Antibody variants against a PqqD family protein

The target was a PqqD family protein from the Bacteroidota/Chlorobiota group: MRIKKSVAVSENGFVFDSSTGDSFNLNSIGREIVELMKNGSEQSEITQKIVERYEVEPAIFEQNLMDFQSMLKQFNLMEE

The starting binder was an antibody Fv: VH: QVQLVQSGAEVKKPGASVKVSCKASGYDITTYPTNWVRQAPGQGLEWMGVILLYFGVINYAQKVQGRVTMTADTSTSTAYMDLRSLRSDDTAVYYCARIDGLLRAYAMDVWGQGTTVTVSS VL: DIVMTQTPLSLSVTPGQPASISCKSSQSLDKPDLGTVLYWYLQKPGQPPQLLIYKASNRFSGVPDRFSGSGSGTDFTLKISRVEAEDVGIYYCMQAVWSQDTFGQGTKVEIK

Backbone model:
């Protein structure tokens, strides 16, 4: 599950897709997830890295991660 | 019981700002996205934007980009929409709605009662 | 932006008769892992909108089975098999591409 190469993410969480001109914002946890996905990280690696840095319940996080990834697909940010 | 209760009607002059509140009960507002939708008198529904606190997703309709800010306060379970530089064509009923992600529907399953904002000289 | 076009914009129905509302999108709403991101809402007089159909064809909880949604790609239909007085209101289709969600113009359904 990979992010399109046309998608740029700034350090402050601004996301821009040069292929569509679409943009939106993310917080630090959302930005880190997108960066990990751009680098091809698997779901277990994403979960491990986020749980190590943030005070989140792993099971709740994983459910929200699935919903977030579905949202990214609806935004046309994912490679086919 | 899941419920969204919005702040009361507002009358504003052109150039002013309005901040509409949307208090959520019966669920955790950090993990469900909140949409904002408005409806001008006699007109259809118009999407304004979405906020999801858990990942900080904020996306505004291009038509209001630069004039709108969507925030939330988790301690009071309340979402806010702040619309600035008001014009007469911002006169509308403003709705908040929850997007249900848990059933993978991604539909607006619960709506607030609406807040009437009137912008007049 | 994806343009959503509803027809008709107004519909006058004898009680107990069927009604059909068309919604066309300017682009396909079929998404490989998500299904069809098309939704139907009803706004009854003096009320906020309420969800009827999600993902083109799924009835939301509590919605009577006289309501059905169908379609894929760019062409969608909401049907009411027998219109009742409580079905009066404005019906909206919506696409849920989260970057810029859009609604159809609405179809007003009245009883004659």
């Amino acid at each position: 599950m990979r992010i399109k190469k046309s998608v740029a993410v700034s350090e402050n969480g601004f996301v821009f897709d040069s292929s569509t001109g679409d943009s939106f914002n993310l917080n630090s946890i959302g930005r880190e997830i997108v960066e990990l996905m751009k680098n091809g990280s698997e779901q277990s690696e994403i979960t491990q890295k986020i749980v190590e840095r943030y005070e989140v319940e792993p099971a709740i996080f994983e459910q929200n991660l699935m919903d977030f990834q579905s949202m990214l697909k609806q935004f046309n940010l994912m490679e086919e | 019981q899941v419920q969204l209760v919005q702040s009361g009607a507002e009358v504003k002059k052109p150039g002013a700002s309005v901040k509409v509140s949307c208090k959520a009960s019966g669920y955790d507002i950090t993990t469900y996205p909140t949409n904002w939708v408005r409806q001008a008198p006699g007109q259809g529904l118009e999407w304004m934007g979405v906020i999801l606190l858990y990942f900080g997703v904020i996306n505004y309709a291009q038509k209001v980009q630069g004039r709108v800010t969507m925030t939330a306060d988790t301690s009071t379970s309340t979402a806010y929409m702040d619309l600035r530089s008001l014009r007469s064509d911002d006169t509308a009923v403003y709705y908040c709605a929850r997007i249900d992600g848990l059933l993978r529907a991604y539909a607006m399953d619960v709506w607030g009662q609406g807040t009437t904002v009137t912008v007049s000289s | 932006d994806i343009v959503m076009t509803q027809t008709p914009l107004s519909l006058s129905v004898t009680p107990g008769q069927p009604a059909s509302i068309s919604c066309k999108s300017s682009q396909s709403l079929d998404k490989p892992d998500l299904g069809t991101v098309l939704y139907w809402y009803l706004q009854k007089p003096g009320q906020p909108p309420q969800l009827l159909i999600y993902k083109a064809s799924n009835r939301f909880s509590g919605v009577p089975d006289r309501f059905s949604g169908s379609g894929s790609g760019t062409d969608f239909t909401l049907k009411i098999s027998r219109v009742e007085a409580e079905d009066v209101g404005i019906y909206y289709c919506m696409q849920a591409v989260w970057s810029q969600d859009t609604f159809g113009q609405g179809t007003k359904v009245e009883i004659k």

Numbering is sequential along each chain, rather than by an antibody scheme. Binder residues are marked VH or VL, and unmarked residues belong to the target.

The site combined a largely hydrophobic helical surface (I29, I33, F61, F68, M71, F75) with a strand and loop running from D22 to N27. Polar residues, including N64, S70, K73, Q74 and N76, bordered it. All structures and binding effects described here were inferred by computation, and none was measured.

1. The first candidate was VH V57A + VH Y106R + VL S99D. VH V57 had rested against F68 and M71, VH Y106 had hydrogen-bonded to S70, and VL S99 had grazed D22 and F75. The combination was predicted to diminish binding sharply relative to the start. No reliable pose emerged, and the loss could not be assigned to one substitution.

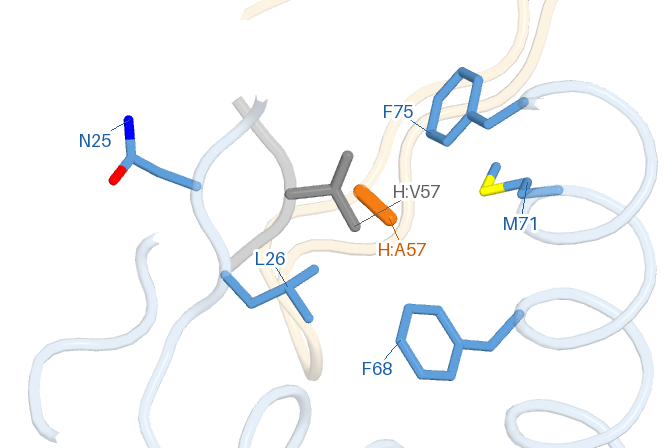
VH V57A, with the old side chain in gray, the new in orange, and target residues including F68, M71 and F75 in blue. Throughout, dashed lines are the polar contacts of just the one model drawn; only those that persist from model to model count as bonds in the text.

2. Next came VH F55N + VL K31Q. VH F55 had sat among I29, G30, I33, F61, N64 and F68, its backbone bonded to that of N27, while VL K31 had hydrogen-bonded to N76. This candidate came out far behind in the prediction and could not be placed with confidence. Polar asparagine probably suited that greasy pocket poorly, although the VL substitution may have contributed.

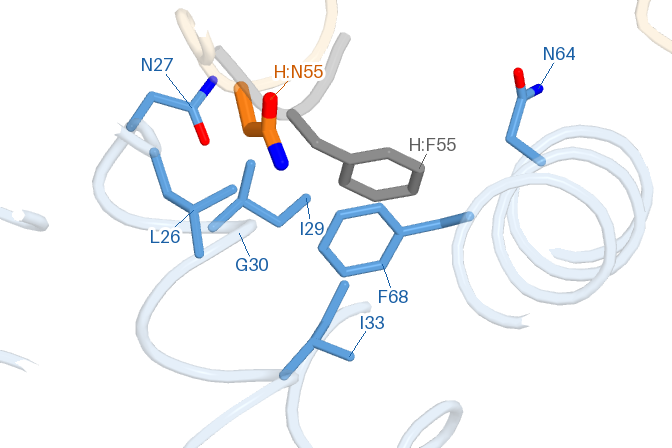
VH F55N in an overlay with target N27, I29, I33 and F68.

3. VH Y54H altered a residue that had leaned on F61 and N64 and bonded to N27 through its backbone. The result was expected to be a weaker binder. Its pose was uncertain, but the smaller, more polar histidine may have been a poorer partner for F61.

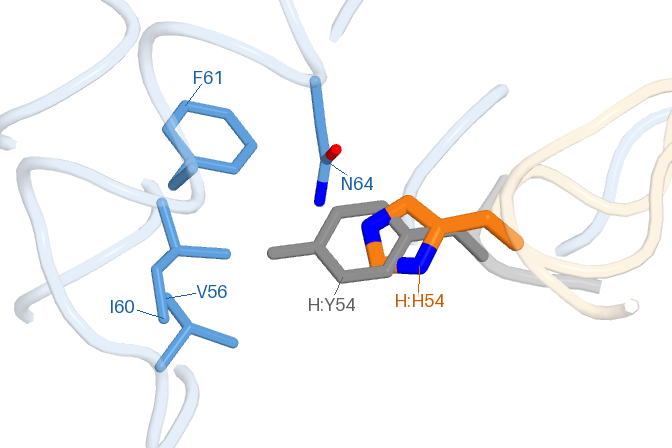
VH Y54H beside target I60, F61 and N64.

4. VH V57P + VH I58N changed two neighbours in CDR-H2. The valine had touched F68 and M71, and the isoleucine had paired backbone to backbone with N25. Predicted binding fell steeply, leaving no dependable pose. Proline restricts the backbone and might have distorted this pairing, but its effect was not isolated.

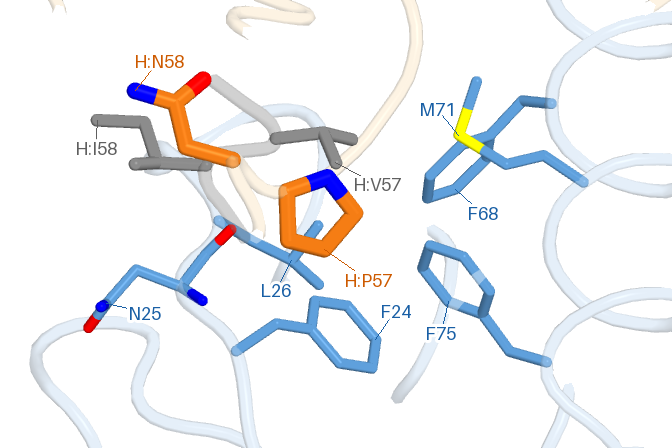
VH V57P + VH I58N in an overlay with target F24, N25, F68 and M71.

5. VL A96G removed a methyl group from a CDR-L3 residue whose backbone had hydrogen-bonded to Q74. The modelled interface improved, and this became the running best. The glycine made no steady target contact, VL S99 settled against F75, and VH I58 lost its bond to N25. Added flexibility may have let the loop adjust, though the contacts did not clearly explain the gain.

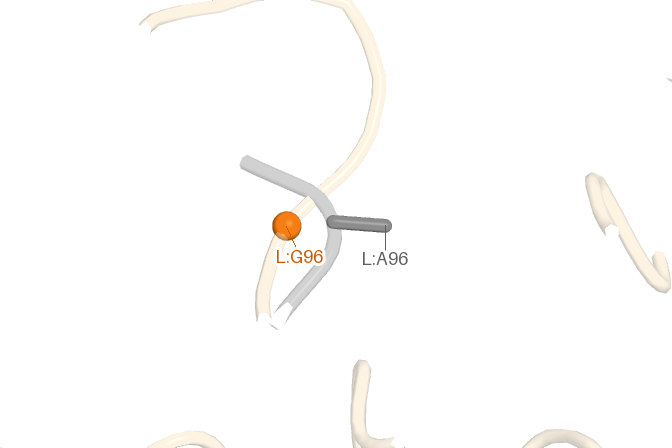
VL A96G in an overlay, with no target residue near enough to be drawn.

6. In VH G56P + VH Y106F, the glycine had brushed N25, L26 and N27, while the tyrosine now lay against D67 and hydrogen-bonded to it. The pair was predicted to diminish binding greatly, and no trustworthy pose resulted. Backbone strain from proline, loss of the tyrosine hydroxyl, or both could have been responsible.

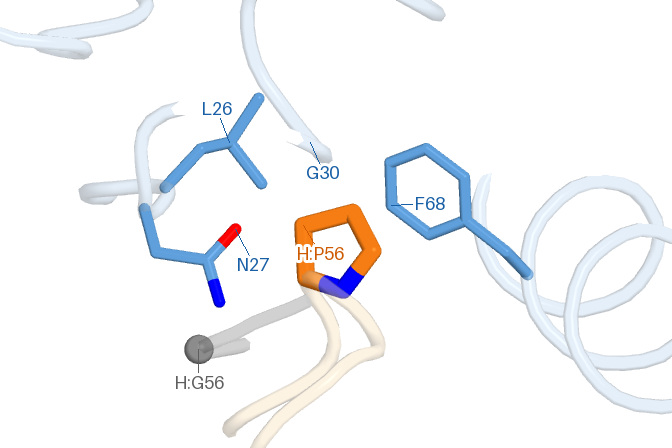
VH G56P in an overlay with target L26, N27, G30 and F68.

7. VH Y54L put an aliphatic side chain in place of the ring beside F61 and N64. The prediction was essentially level, so the running best stood. Leucine kept the backbone bond to N27 and the contact with N64, but no longer packed against F61. Taken with the histidine result, this suggested that hydrophobic character mattered more here than aromaticity.

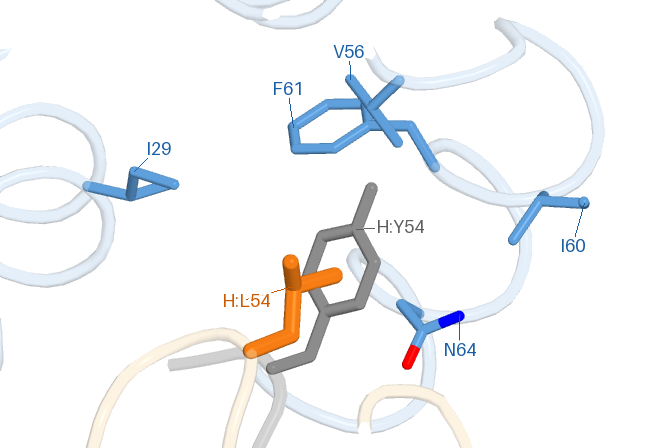
VH Y54L near target I29, F61 and N64.

8. The next candidate combined VH L52I + VH G56A + VL L34F. The VH leucine had contacted M71, the glycine had skimmed N25 to N27, and the VL leucine had met Q74. A much weaker binder was expected, with no well-defined pose. Altered branching or added bulk may have crowded the interface. Both candidates that replaced VH G56 fared badly, though neither tested it alone.

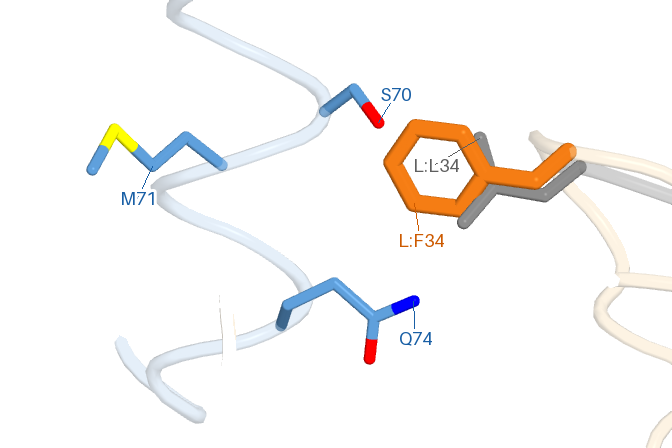
VL L34F in an overlay with target S70, M71 and Q74.

9. VH T31Y + VL D33H changed the first CDR of each chain. The threonine had touched I60, and the aspartate had formed a salt bridge with K73. The modelled interface deteriorated. Tyrosine only grazed I60 and N64, while histidine stayed against K73 without the salt bridge. Losing the charge pair was a plausible cost, as was the looser VH contact.

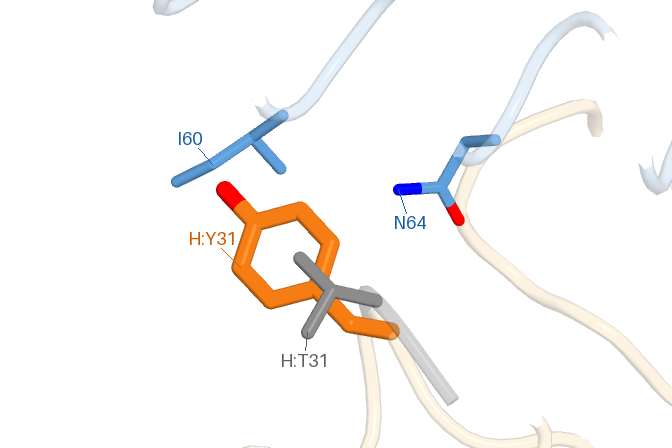
VH T31Y beside target I60 and N64.

10. VH Y106I replaced the CDR-H3 tyrosine that had packed against D67 and hydrogen-bonded to it. It came out behind in the prediction. Isoleucine made only glancing contact with S70, so the likely cause was giving up the D67 interactions with little in return.

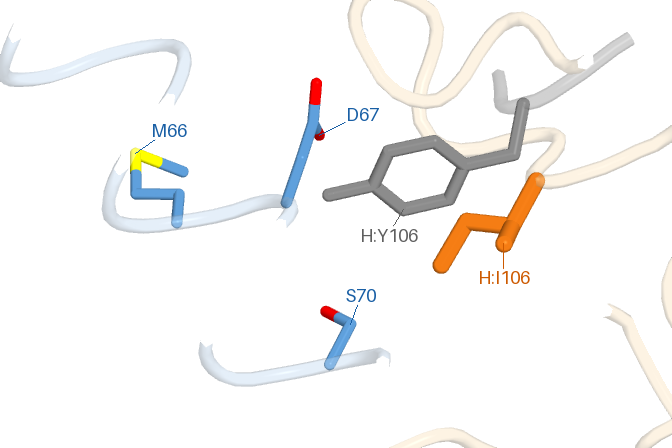
VH Y106I near target M66, D67 and S70.

11. VH F55M exchanged the ring lodged among I29, I33, F61, L65 and F68 for a flexible hydrophobic chain. The substitution was predicted to diminish binding, and the pose became uncertain. Hydrophobicity alone seemed insufficient, perhaps because a flat, rigid ring filled this pocket better.

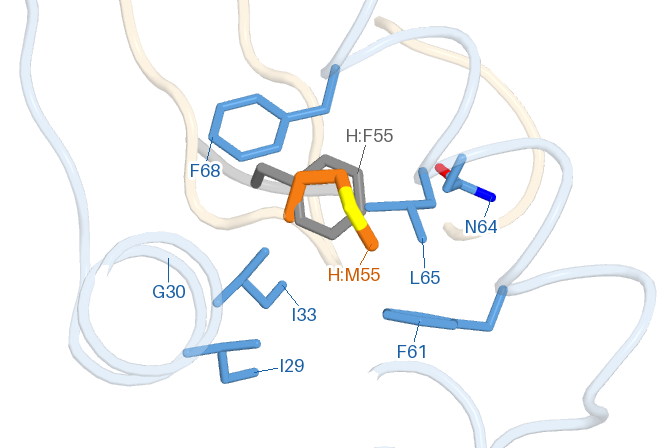
VH F55M among target I29, I33, F61, L65 and F68.

12. VH T31R + VH Y54L + VL D33R involved residues that had contacted, respectively, I60, the F61 and N64 patch, and K73. This was expected to be a weaker binder, and its contacts could not be read reliably. Since VH Y54L alone had been neutral, suspicion fell on the arginines, which brought positive charge toward hydrophobic I60 and like-charged K73.

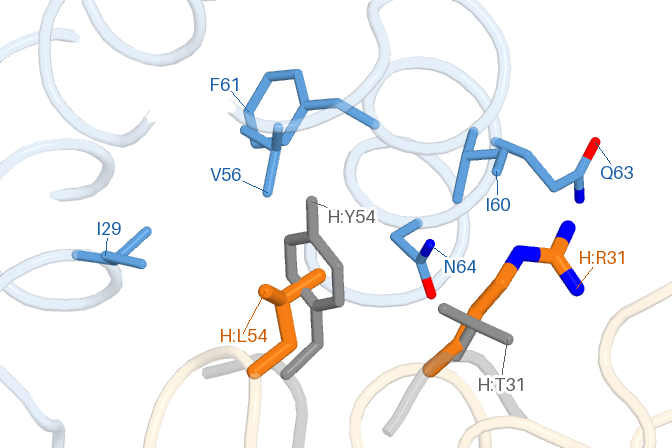
VH Y54L + VH T31R with target I60, F61, Q63 and N64.

13. VH L52W enlarged a CDR-H2 residue that had rested on M71. It was predicted to boost binding greatly and was carried forward. Tryptophan spanned D67, F68 and M71. Elsewhere, VH R104 gained a hydrogen bond to S70, and VH V57 lost contact with F75. The broad indole probably covered helical surface that leucine could not reach.

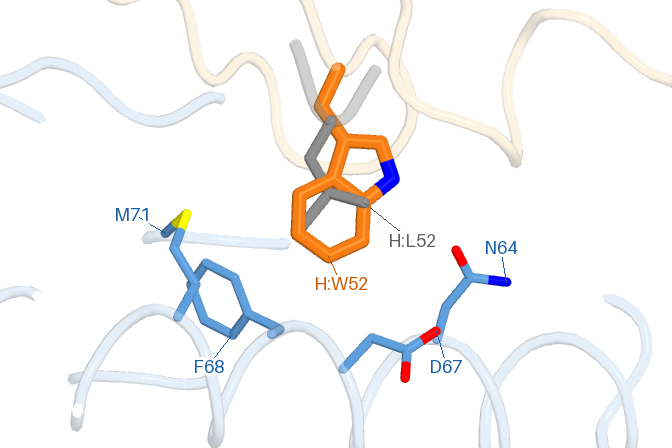
VH L52W beside target N64, D67, F68 and M71.

14. VH G101Y + VH R104G + VL W98T redistributed bulk across both CDR3 loops. The glycine had scarcely reached D67, the arginine had hydrogen-bonded to S70, and the tryptophan had covered S70, M71 and F75. The candidate came out ahead in the prediction and became the running best. VH Y101 lay against D67, S70 and M71, while the two shortened residues made only light contact. VH Y106 moved from D67 to Q74, VH T31 met N64, and VL K31 bonded to N76. The new tyrosine may have taken over surface vacated by tryptophan, but no single substitution could be credited.

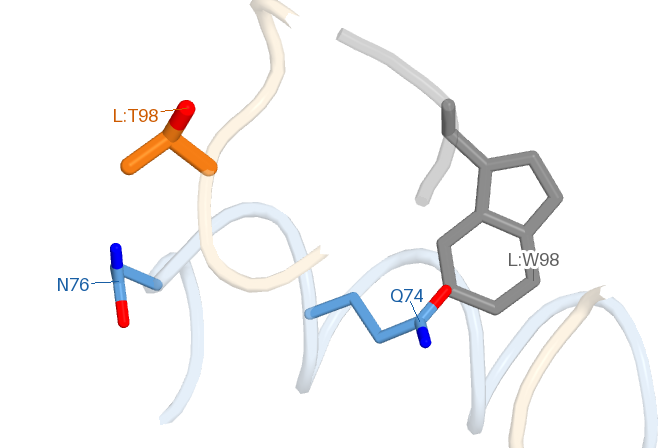
VL W98T in an overlay with target Q74 and N76.

15. VH Y106L replaced the tyrosine now resting on Q74. The modelled interface deteriorated severely. Leucine contacted M71 instead, VL S99 gained a hydrogen bond to D22, and VH L53 lost its backbone bond to N27. These scattered changes suggested a shift in how the antibody sat, though they did not fully explain so large a drop.

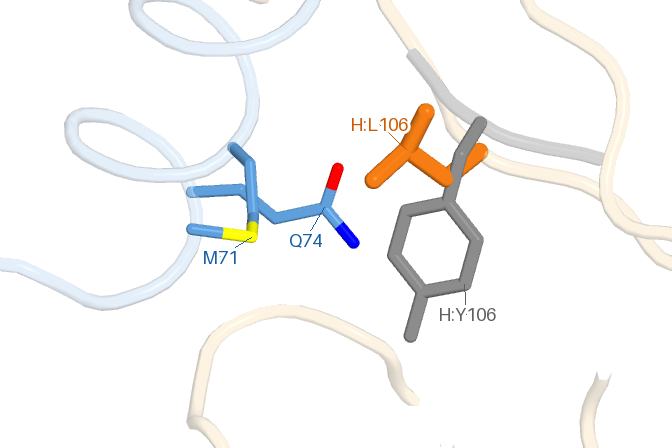
VH Y106L near target M71 and Q74.

16. VH Y106P + VL G96A replaced that same tyrosine on Q74 and restored alanine where glycine had brushed Q74. The result was expected to be a stronger binder, and both substitutions were kept. Each new residue touched Q74 only lightly, while VL K31 gained a hydrogen bond to the K73 backbone. Proline may have helped by shaping CDR-H3, but its effect could not be separated from the alanine's.

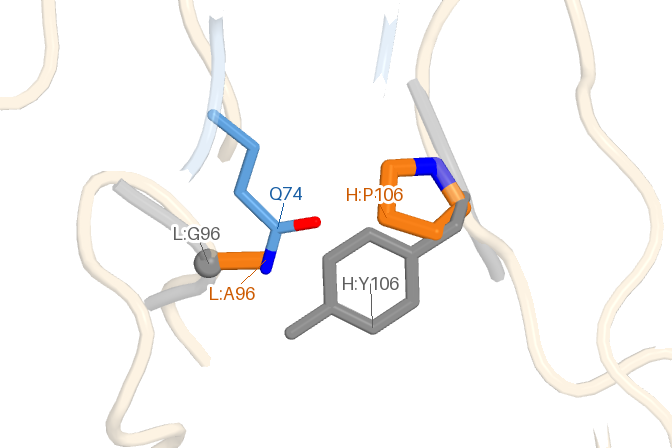
VH Y106P + VL G96A beside target Q74.

Candidate 16 was the overall best, far ahead of the start in the prediction. Its net substitutions were VH L52W + VH G101Y + VH R104G + VH Y106P + VL W98T.

Its sequence was: VH: QVQLVQSGAEVKKPGASVKVSCKASGYDITTYPTNWVRQAPGQGLEWMGVIWLYFGVINYAQKVQGRVTMTADTSTSTAYMDLRSLRSDDTAVYYCARIDYLLGAPAMDVWGQGTTVTVSS VL: DIVMTQTPLSLSVTPGQPASISCKSSQSLDKPDLGTVLYWYLQKPGQPPQLLIYKASNRFSGVPDRFSGSGSGTDFTLKISRVEAEDVGIYYCMQAVTSQDTFGQGTKVEIK

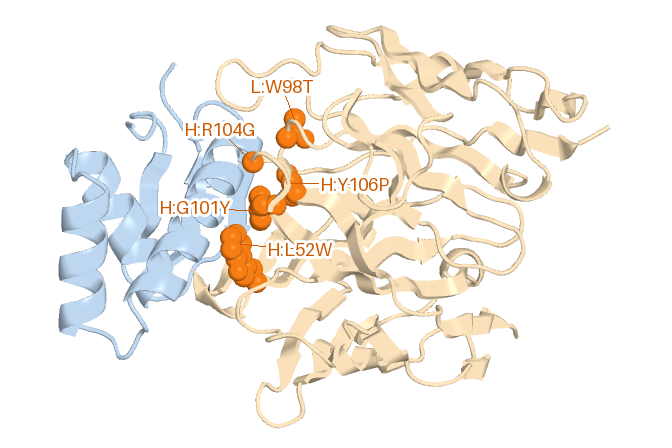
The whole final complex, with the target in pale blue, the binder in pale orange, and side chains that differ from the start as orange spheres.

The predictions favored an interface carried by CDR-H2: phenylalanine at VH 55 in the pocket lined by I29, I33 and F68, tryptophan at VH 52 across D67, F68 and M71, and tyrosine or leucine at VH 54. Backbone hydrogen bonds tied this loop to N25 and N27. Tyrosine at VH 101 was favored together with small residues at VH 104 and VL 98, and proline at VH 106 together with alanine at VL 96. At the polar edge, the best model retained VL K31 beside N76 and VL D33 beside K73.

The predictions argued against histidine at VH 54, methionine at VH 55, and isoleucine or leucine at VH 106. Less certainly, because these substitutions came in groups, they also disfavored a polar residue at VH 55, changes to VH 56 through 58, and removal of the negative charge facing K73.